# A nanobody against an XRE-type DNA-binding protein

An arginine at the end of a helix marked the site on the target, an XRE-type DNA-binding protein from Gammaproteobacteria. In the starting model, a 124-residue nanobody laid two aromatic rings against this residue and hydrogen-bonded to its backbone. Every structure and binding outcome described here came from computational prediction, not from measurement.

Target sequence: MNTQNIFELLTDDPVEYTLNSLKAKLAIALVELIREKGWTQTATAEQLQISQPRVSNLVRGKLDKFSIDALLSMLVRTGYKIDSTFDPSNSSIPLTMEVKKGR

Starting nanobody: QVQLVESGGGMVQPGGSLRLSCAASGFTGPIALASWVRRAPGKGPEWVSVILWKSGKTSYADSVKGRFTISRDNAKNTLYLQMNSLKPEDTALYYCTAIDNSFGFVYLLLGGYWGQGTQVTVSS

Folding the sequences together gives this model.
């Protein structure tokens, strides 16, 4: 899904653009997982280890109170794996990261 | 309760113009953000244009910059897309989307409020 023109509207700053775009993608993955699991708001709060008001903000897409590390933590708690390859001598691709559903 | 109804689609020759409208109703608060999304045959959705409702700030996909203009009429809760210099590759089903202040923009990507779409066909 191409959403780049929405993030361009929110900021001209490439740092903000990159972080907002990544935050949105992590949140979508998390909300889709919540929907697949069929969790209630209460069960979601327990599984993600966050308050019910924060669950409400998450599922409504209100992400200004969420950090990328918080979203990654919640993904890992629900079984996502984060794999990375780091080779600082690789001038093109010194780091890759994959966010993959667990089993 | 929230309804978005598109109109103004049709068949047009290359180089022609169309103006799409989207009437919004059922929002409990003011519209915060609205957009036009298109689905061409065999392709996924493309956000063609976005407008911040209050400020009127706009953004466009590169494929339509300079040819399409998004606008809104706050008094009528209506979104518009003026499409000029139309090309065959603009052929698609065009959807209106919107949210109010009770949702973040990511809600549109999660299956938020969308209209039924209006077909635009550009052929010679």
């Amino acid at each position: 899904m191409n959403t780049q023109n929405i993030f361009e509207l929110l900021t001209d700053d490439p740092v903000e653009y990159t972080l907002n775009s990544l935050k949105a993608k992590l949140a979508i993955a998390l909300v889709e997982l919540i929907r697949e699991k069929g969790w209630t708001q209460t069960a979601t709060a327990e599984q993600l280890q966050i308050s019910q008001p924060r669950v409400s903000n998450l599922v409504r897409g209100k992400l200004d109170k969420f950090s990328i590390d918080a979203l990654l933590s919640m993904l890992v708690r629900t079984g996502y794996k984060i794999d990375s390859t780091f080779d600082p001598s690789n001038s093109s691709i010194p780091l890759t990261m994959e966010v993959k559903k667990g089993r | 309760q929230v309804q978005l109804v598109e109109s103004g689609g049709g068949m047009v020759q290359p180089g022609g113009s169309l103006r799409l409208s989207c009437a919004a109703s059922g929002f409990t608060g003011p519209i915060a953000l609205a957009s036009w999304v298109r689905r061409a045959p065999g392709k996924g959705p493309e956000w063609v244009s976005v407008i911040l409702w209050k400020s009127g700030k706009t953004s466009y996909a590169d494929s339509v910059k300079g040819r399409f203009t998004i606008s809104r009429d706050n008094a009528k809760n209506t979104l518009y897309l003026q499409m000029n210099s139309l090309k065959p590759e603009d052929t698609a089903l065009y959807y209106c989307t919107a949210i109010d202040n009770s949702f973040g923009f990511v809600y549109l990507l999660l299956g938020g409020y969308w209209g039924q779409g209006t077909q635009v066909t550009v052929s010679s």

Numbering runs sequentially along each chain and follows no antibody scheme. Target residues are always labelled as such; all others belong to the binder. Each mutant was made from, and compared with, the current lead, the best design up to that point.

## CDR3 around the arginine

The I51M+F103Y+G104K mutant probably bound worse than the starting design, according to the prediction. In CDR3, F103 had rested on target R60 and G104 had formed the backbone hydrogen bond to it, while I51 in CDR2 only grazed target L9. The mutant could not be placed reliably on the target. Glycine permits close approaches and backbone angles that lysine disfavors, which made G104K a plausible cause, though not an isolated one.

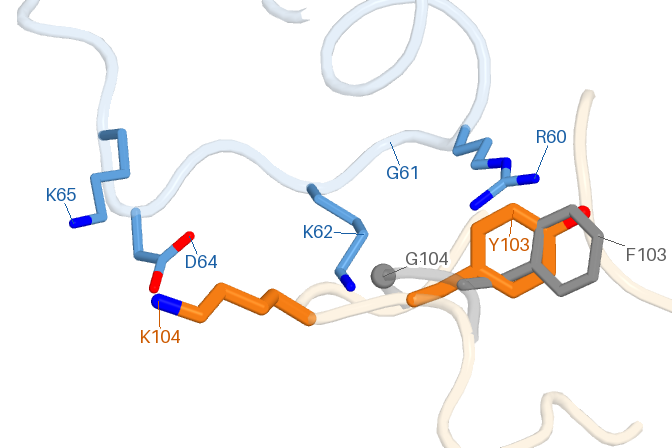
G104K and F103Y laid onto the earlier design's pose near target R60, G61 and K62, with old side chains in gray, new ones in orange and target residues in blue. Each close-up shows one of several predicted models, with close polar atoms joined by dashes; the discussion ignores those that don't recur across predictions.

For Y107E+L110F, the computed call was worse binding. Y107 had been the second ring on target R60, and L110 had packed against target I28 and V31 while its backbone hydrogen-bonded to target R35. Glutamate might have paired with the arginine, but no dependable arrangement emerged. Either the loss of the ring or the extra bulk at 110 could have been responsible.

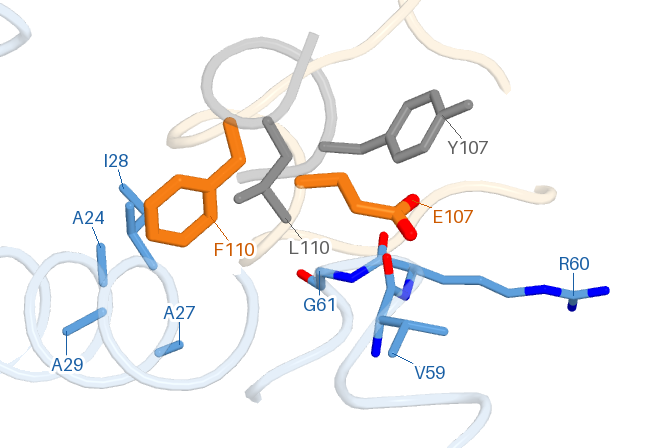
Y107E and L110F superimposed on the earlier pose, beside target A24, I28, V59 and R60.

## CDR2 and the N-terminal helix

Following L52H+K57D, the complex was predicted to be less stable. Both original residues had leaned on target L9, and K57 had also hydrogen-bonded to its backbone. The mutant's position was uncertain, but the chemistry suggested two costs: histidine is a more polar partner for a leucine, and aspartate has neither the reach of lysine nor its hydrogen-bond donor.

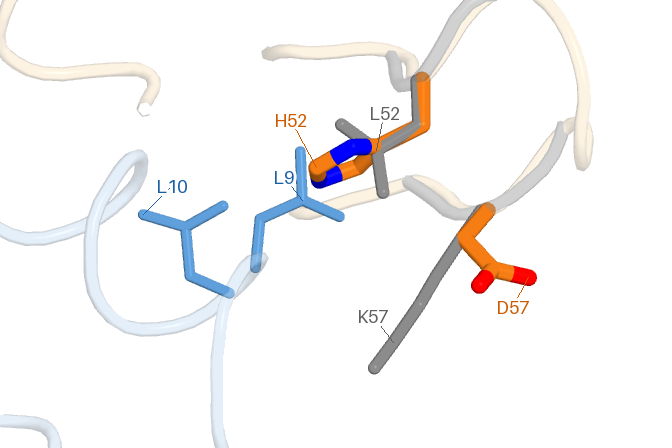
L52H and K57D laid onto the earlier pose, with target L9 and L10.

## CDR3 along the hydrophobic helix face

With Y107V+L110F applied, predicted binding went down, and the model settled on no clear complex. Valine could probably cover little of target R60 compared with tyrosine, and a rigid phenyl ring may have fitted target I28 and V31 less well than leucine. L110F had now appeared in two weaker mutants, but each had also lost Y107.

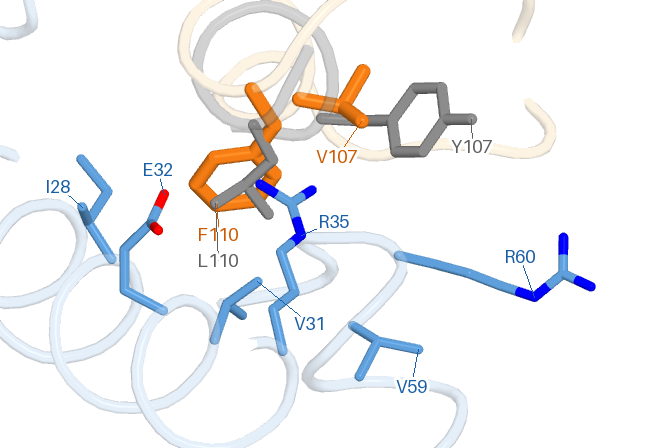
Y107V and L110F among target I28, V31, R35 and R60.

Once V106L+Y107Q was introduced, the nanobody became a weaker binder in the prediction. V106 had nestled among target A24, I28, G61 and L63, where a longer leucine may have lacked room. Glutamine also removed the aromatic face from target R60. Without a trustworthy structure, both explanations remained inferences.

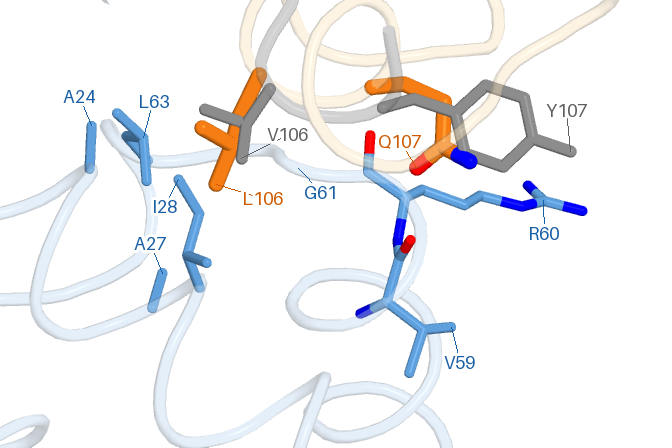
V106L and Y107Q with target A24, I28, R60, G61 and L63.

## CDR2 and CDR3 across the site

Computationally, the binder carrying K57L+S59H+Y107W compared unfavorably with the current lead, still the starting design. K57 and S59 had hydrogen-bonded to the backbone of target L9 and N5, respectively. Leucine cannot make such a side-chain bond, histidine would alter its geometry, and tryptophan may have been too large beside target R60. The new contacts could not be established.

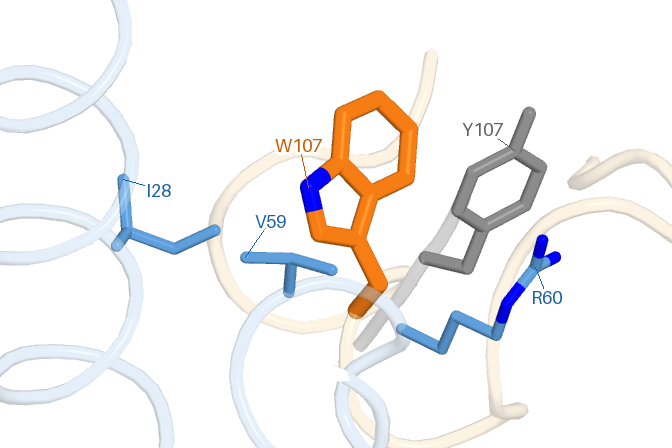
Y107W beside target I28, V59 and R60.

The T58Y+F105W mutant probably bound better, as modelled, and became the current lead. F105 had sat against target I6, F7 and L10; tryptophan kept those partners and also reached target A24. Position 58 skimmed target L9 before and after, while K57 lost its packing and hydrogen bond there. Fuller coverage of the hydrophobic patch was a reasonable explanation, although the two mutations were not tested apart.

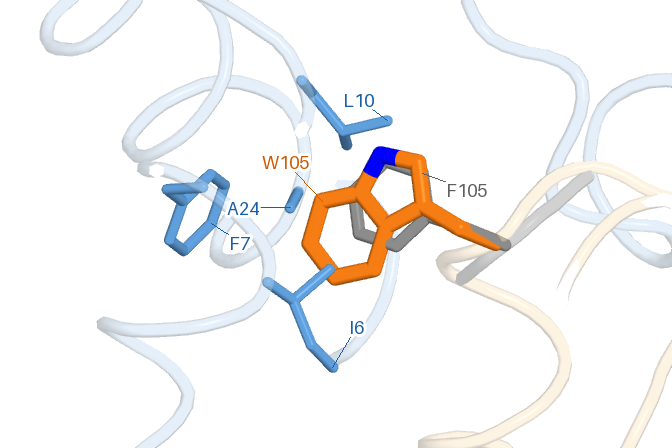
F105W with target I6, F7, L10 and A24.

For Y58T+S102K+L110R, the prediction was far worse binding, with no well-defined complex. Y58 had only brushed target L9, as S102 had target R60 and K62. The mutations put a lysine near those two basic residues and replaced the leucine on target I28 and V31 with an arginine close to target R35. Charge repulsion and lost hydrophobic packing may both have contributed.

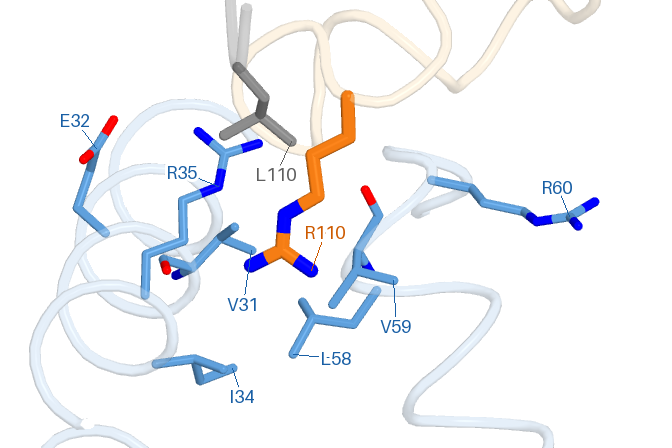
L110R laid onto the earlier pose, near target V31, E32, R35 and V59.

Following Y58G+G104H+Y107D, the modelled complex was far less stable and its geometry unresolved. Y58 had little contact to lose, but the other mutations struck both the backbone link to target R60 and one of the rings against it. As with glutamate earlier, an acid at 107 did not rescue the mutant, which suggested that opposite charge alone was not enough.

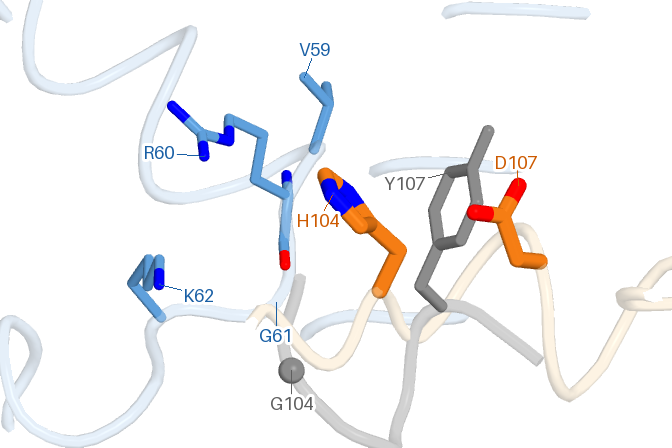
G104H and Y107D beside target V59, R60, G61 and K62.

When K54S+S59T+W105Y was applied, predicted binding went up, and this mutant became the current lead. Position 54 had no lasting contact in either form. S59 had engaged target N5, whereas T59 hydrogen-bonded to target E8 and packed against target L9, a double role suited to its hydroxyl and methyl groups. Y105 retained only target L10 among the tryptophan's partners.

Elsewhere, L33, V50 and L52 gained contacts with target I6, M1 and L10, respectively, while P45 left target M1 and W47 left target T3 and I6. The benefit may have come from this broad repacking, and no single mutation could claim it.

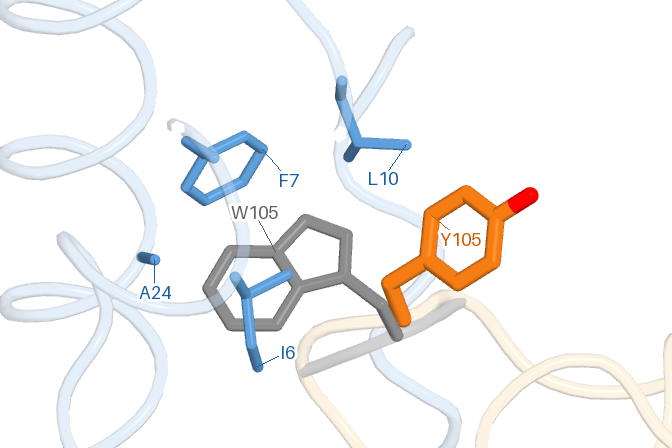
W105Y with target I6, F7, L10 and A24.

Once S55G+Y58T+S102N was introduced, the nanobody became a tighter predicted binder, and all three mutations were carried forward. Position 55 still made no steady contact, the restored T58 lost the faint touch on target L9, and N102 grazed target R60 and K62 as serine had.

The binder shifted, however. Framework residue W47 gained a backbone hydrogen bond to target N5 and packing on target I6 and L9, while L33 left target I6 and both W47 and V50 left target M1. The mutations may therefore have acted indirectly, through loop shape.

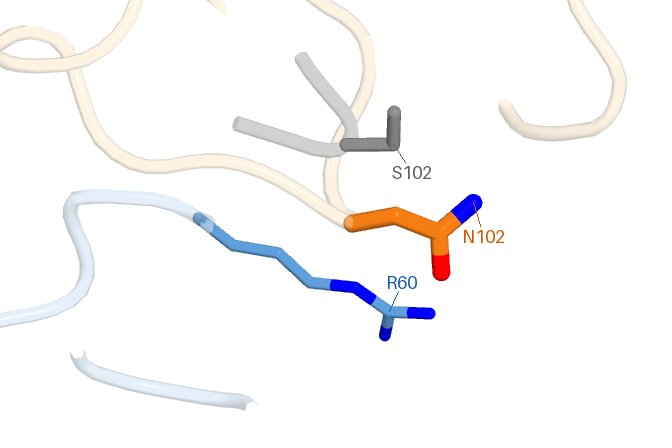
S102N near target R60.

Computationally, the binder carrying T59W+L110V bound far less favorably than the current lead and had no reliable placement. In the lead, T59 now hydrogen-bonded to the backbone of target L9 as well as packing against it. Tryptophan removed the hydroxyl and added considerable bulk, while valine at 110 may have been too short to span target I28 and V31.

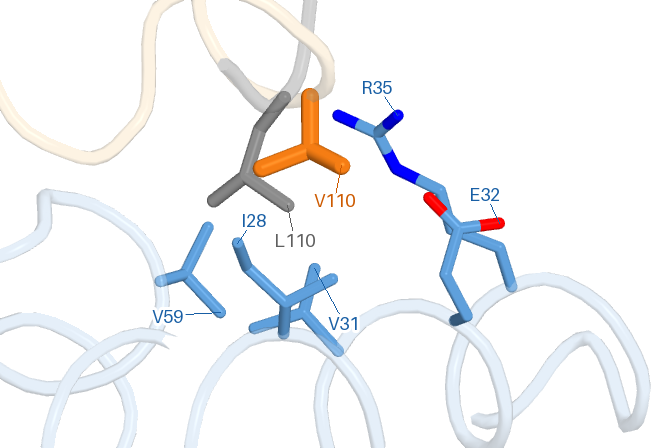
L110V with target I28, V31, E32 and R35.

## The rim of the interface

The F103Y mutant was predicted to bind about as well as the current lead and was not kept. Either ring lay against target R60, so the added hydroxyl appeared immaterial. This hinted that F103Y had not been the problem in the first mutant, although the surrounding sequence had since changed.

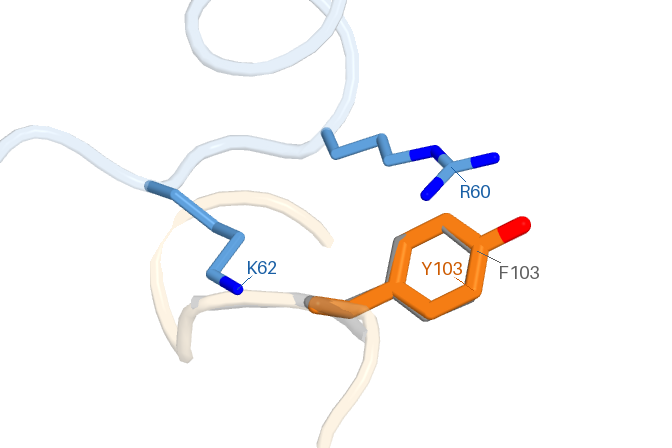
F103Y beside target R60 and K62.

For N101L, the computed verdict was far worse binding. Asparagine and leucine each made only glancing contact with target K62, so the contacts did not explain the loss. The polar amide may have helped to hold CDR3 in shape.

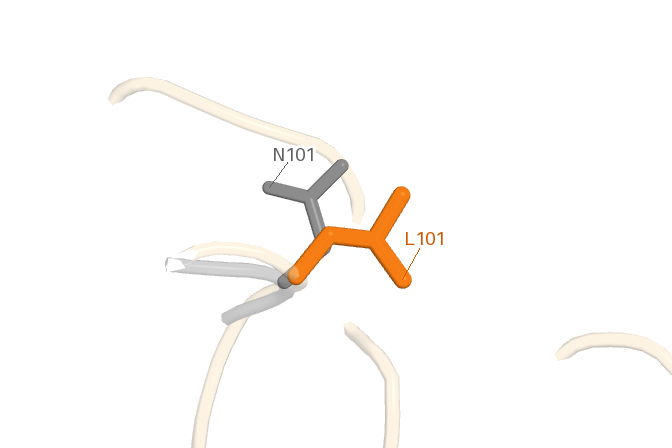
N101L, with no target residue close enough to be drawn.

Following K57Q, the complex was predicted to be more stable, and the mutant became the current lead. Neither side chain held a steady contact with the target, leaving the gain without a direct structural explanation. Removing a positive charge may have helped against a site bearing several basic residues.

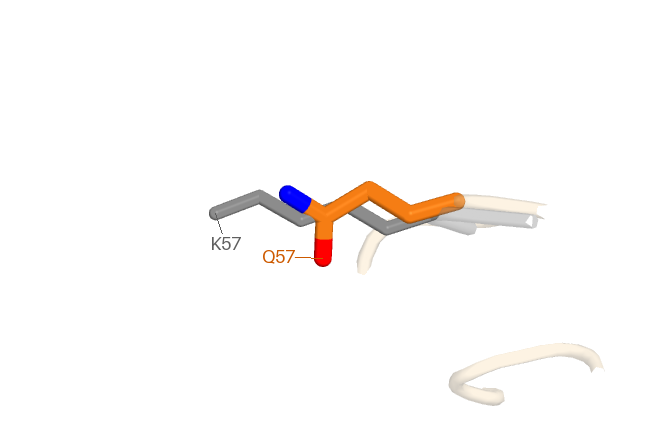
K57Q, with no target residue near enough to appear.

## The CDR3 contacts with the helices

With T59S+G104D+L110Y applied, expected binding fell sharply, and no credible complex was obtained. Serine lacked the threonine methyl that may have aided packing on target L9. Aspartate replaced the glycine bonded to target R60, and tyrosine brought a larger, more polar group to target I28 and V31. Any of these could have contributed, though the last two echoed earlier losses.

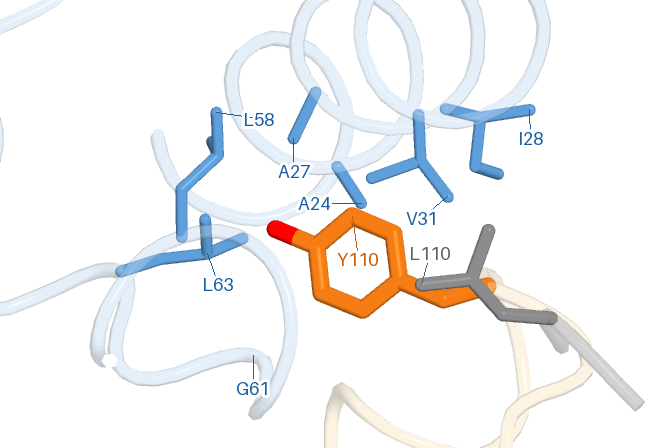
L110Y among target A24, I28, V31 and L63.

Once N102G+Y107L was introduced, the nanobody became a far weaker predicted binder, with no settled position on the target. N102 had only skimmed target R60 and K62, but glycine may have loosened the loop. Leucine at 107 was hydrophobic yet lacked the flat ring that had lain against target R60.

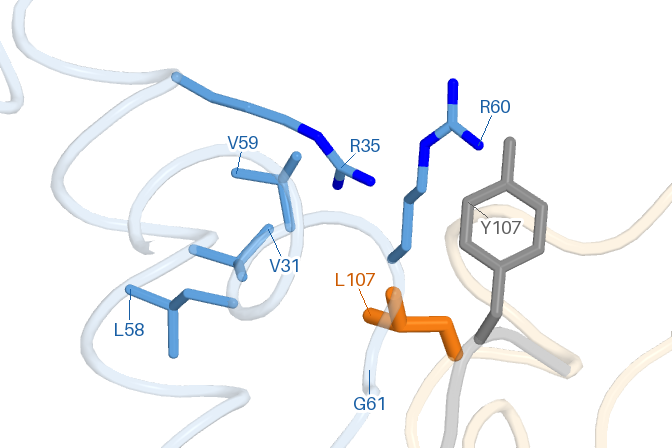
Y107L with target V31, R35, V59 and R60.

## The whole interface

The best design was the lead reached with K57Q, which differed from the start by K54S+S55G+K57Q+S59T+S102N+F105Y. It was predicted to bind far better than the starting nanobody, and its interface was modelled with confidence.

Final nanobody: QVQLVESGGGMVQPGGSLRLSCAASGFTGPIALASWVRRAPGKGPEWVSVILWSGGQTTYADSVKGRFTISRDNAKNTLYLQMNSLKPEDTALYYCTAIDNNFGYVYLLLGGYWGQGTQVTVSS

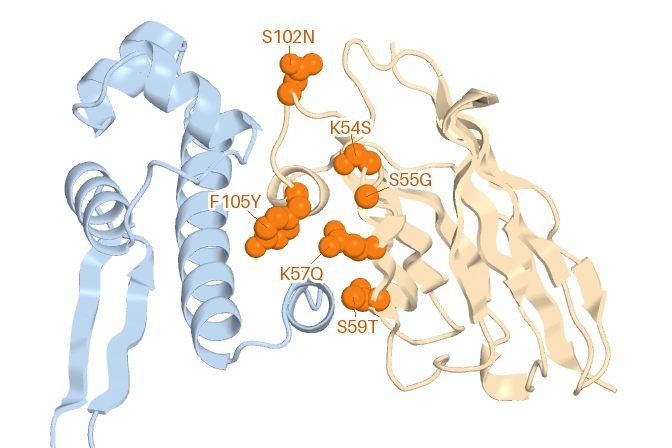
The final complex, with the target in pale blue, the binder in pale orange and the side chains that differ from the start as orange spheres.

The predictions favored a binder that met target R60 with phenylalanine or tyrosine at 103, glycine at 104 and tyrosine at 107. Aliphatic side chains covered the adjacent surface: V106 on target A24, I28 and L63, L109 on target T3, F7 and I28, and L110 on target I28 and V31. Backbone hydrogen bonds joined L110 to target R35 and, in the final model, N101 to target K62.

At the target's N-terminal helix, the models favored an aromatic residue at 105, finally a tyrosine on target F7 and L10, and a compact hydrogen-bonding threonine at 59 against target L9. P45, W47 and V50 completed this side, and neutral glutamate was preferred to lysine at 57.

The clearest change to avoid was leucine at 101, which was very costly on its own. The predictions also disfavored every mutant that replaced G104, Y107 or L110 or put a bulky ring at 59, although those changes were only ever tested in combination with others.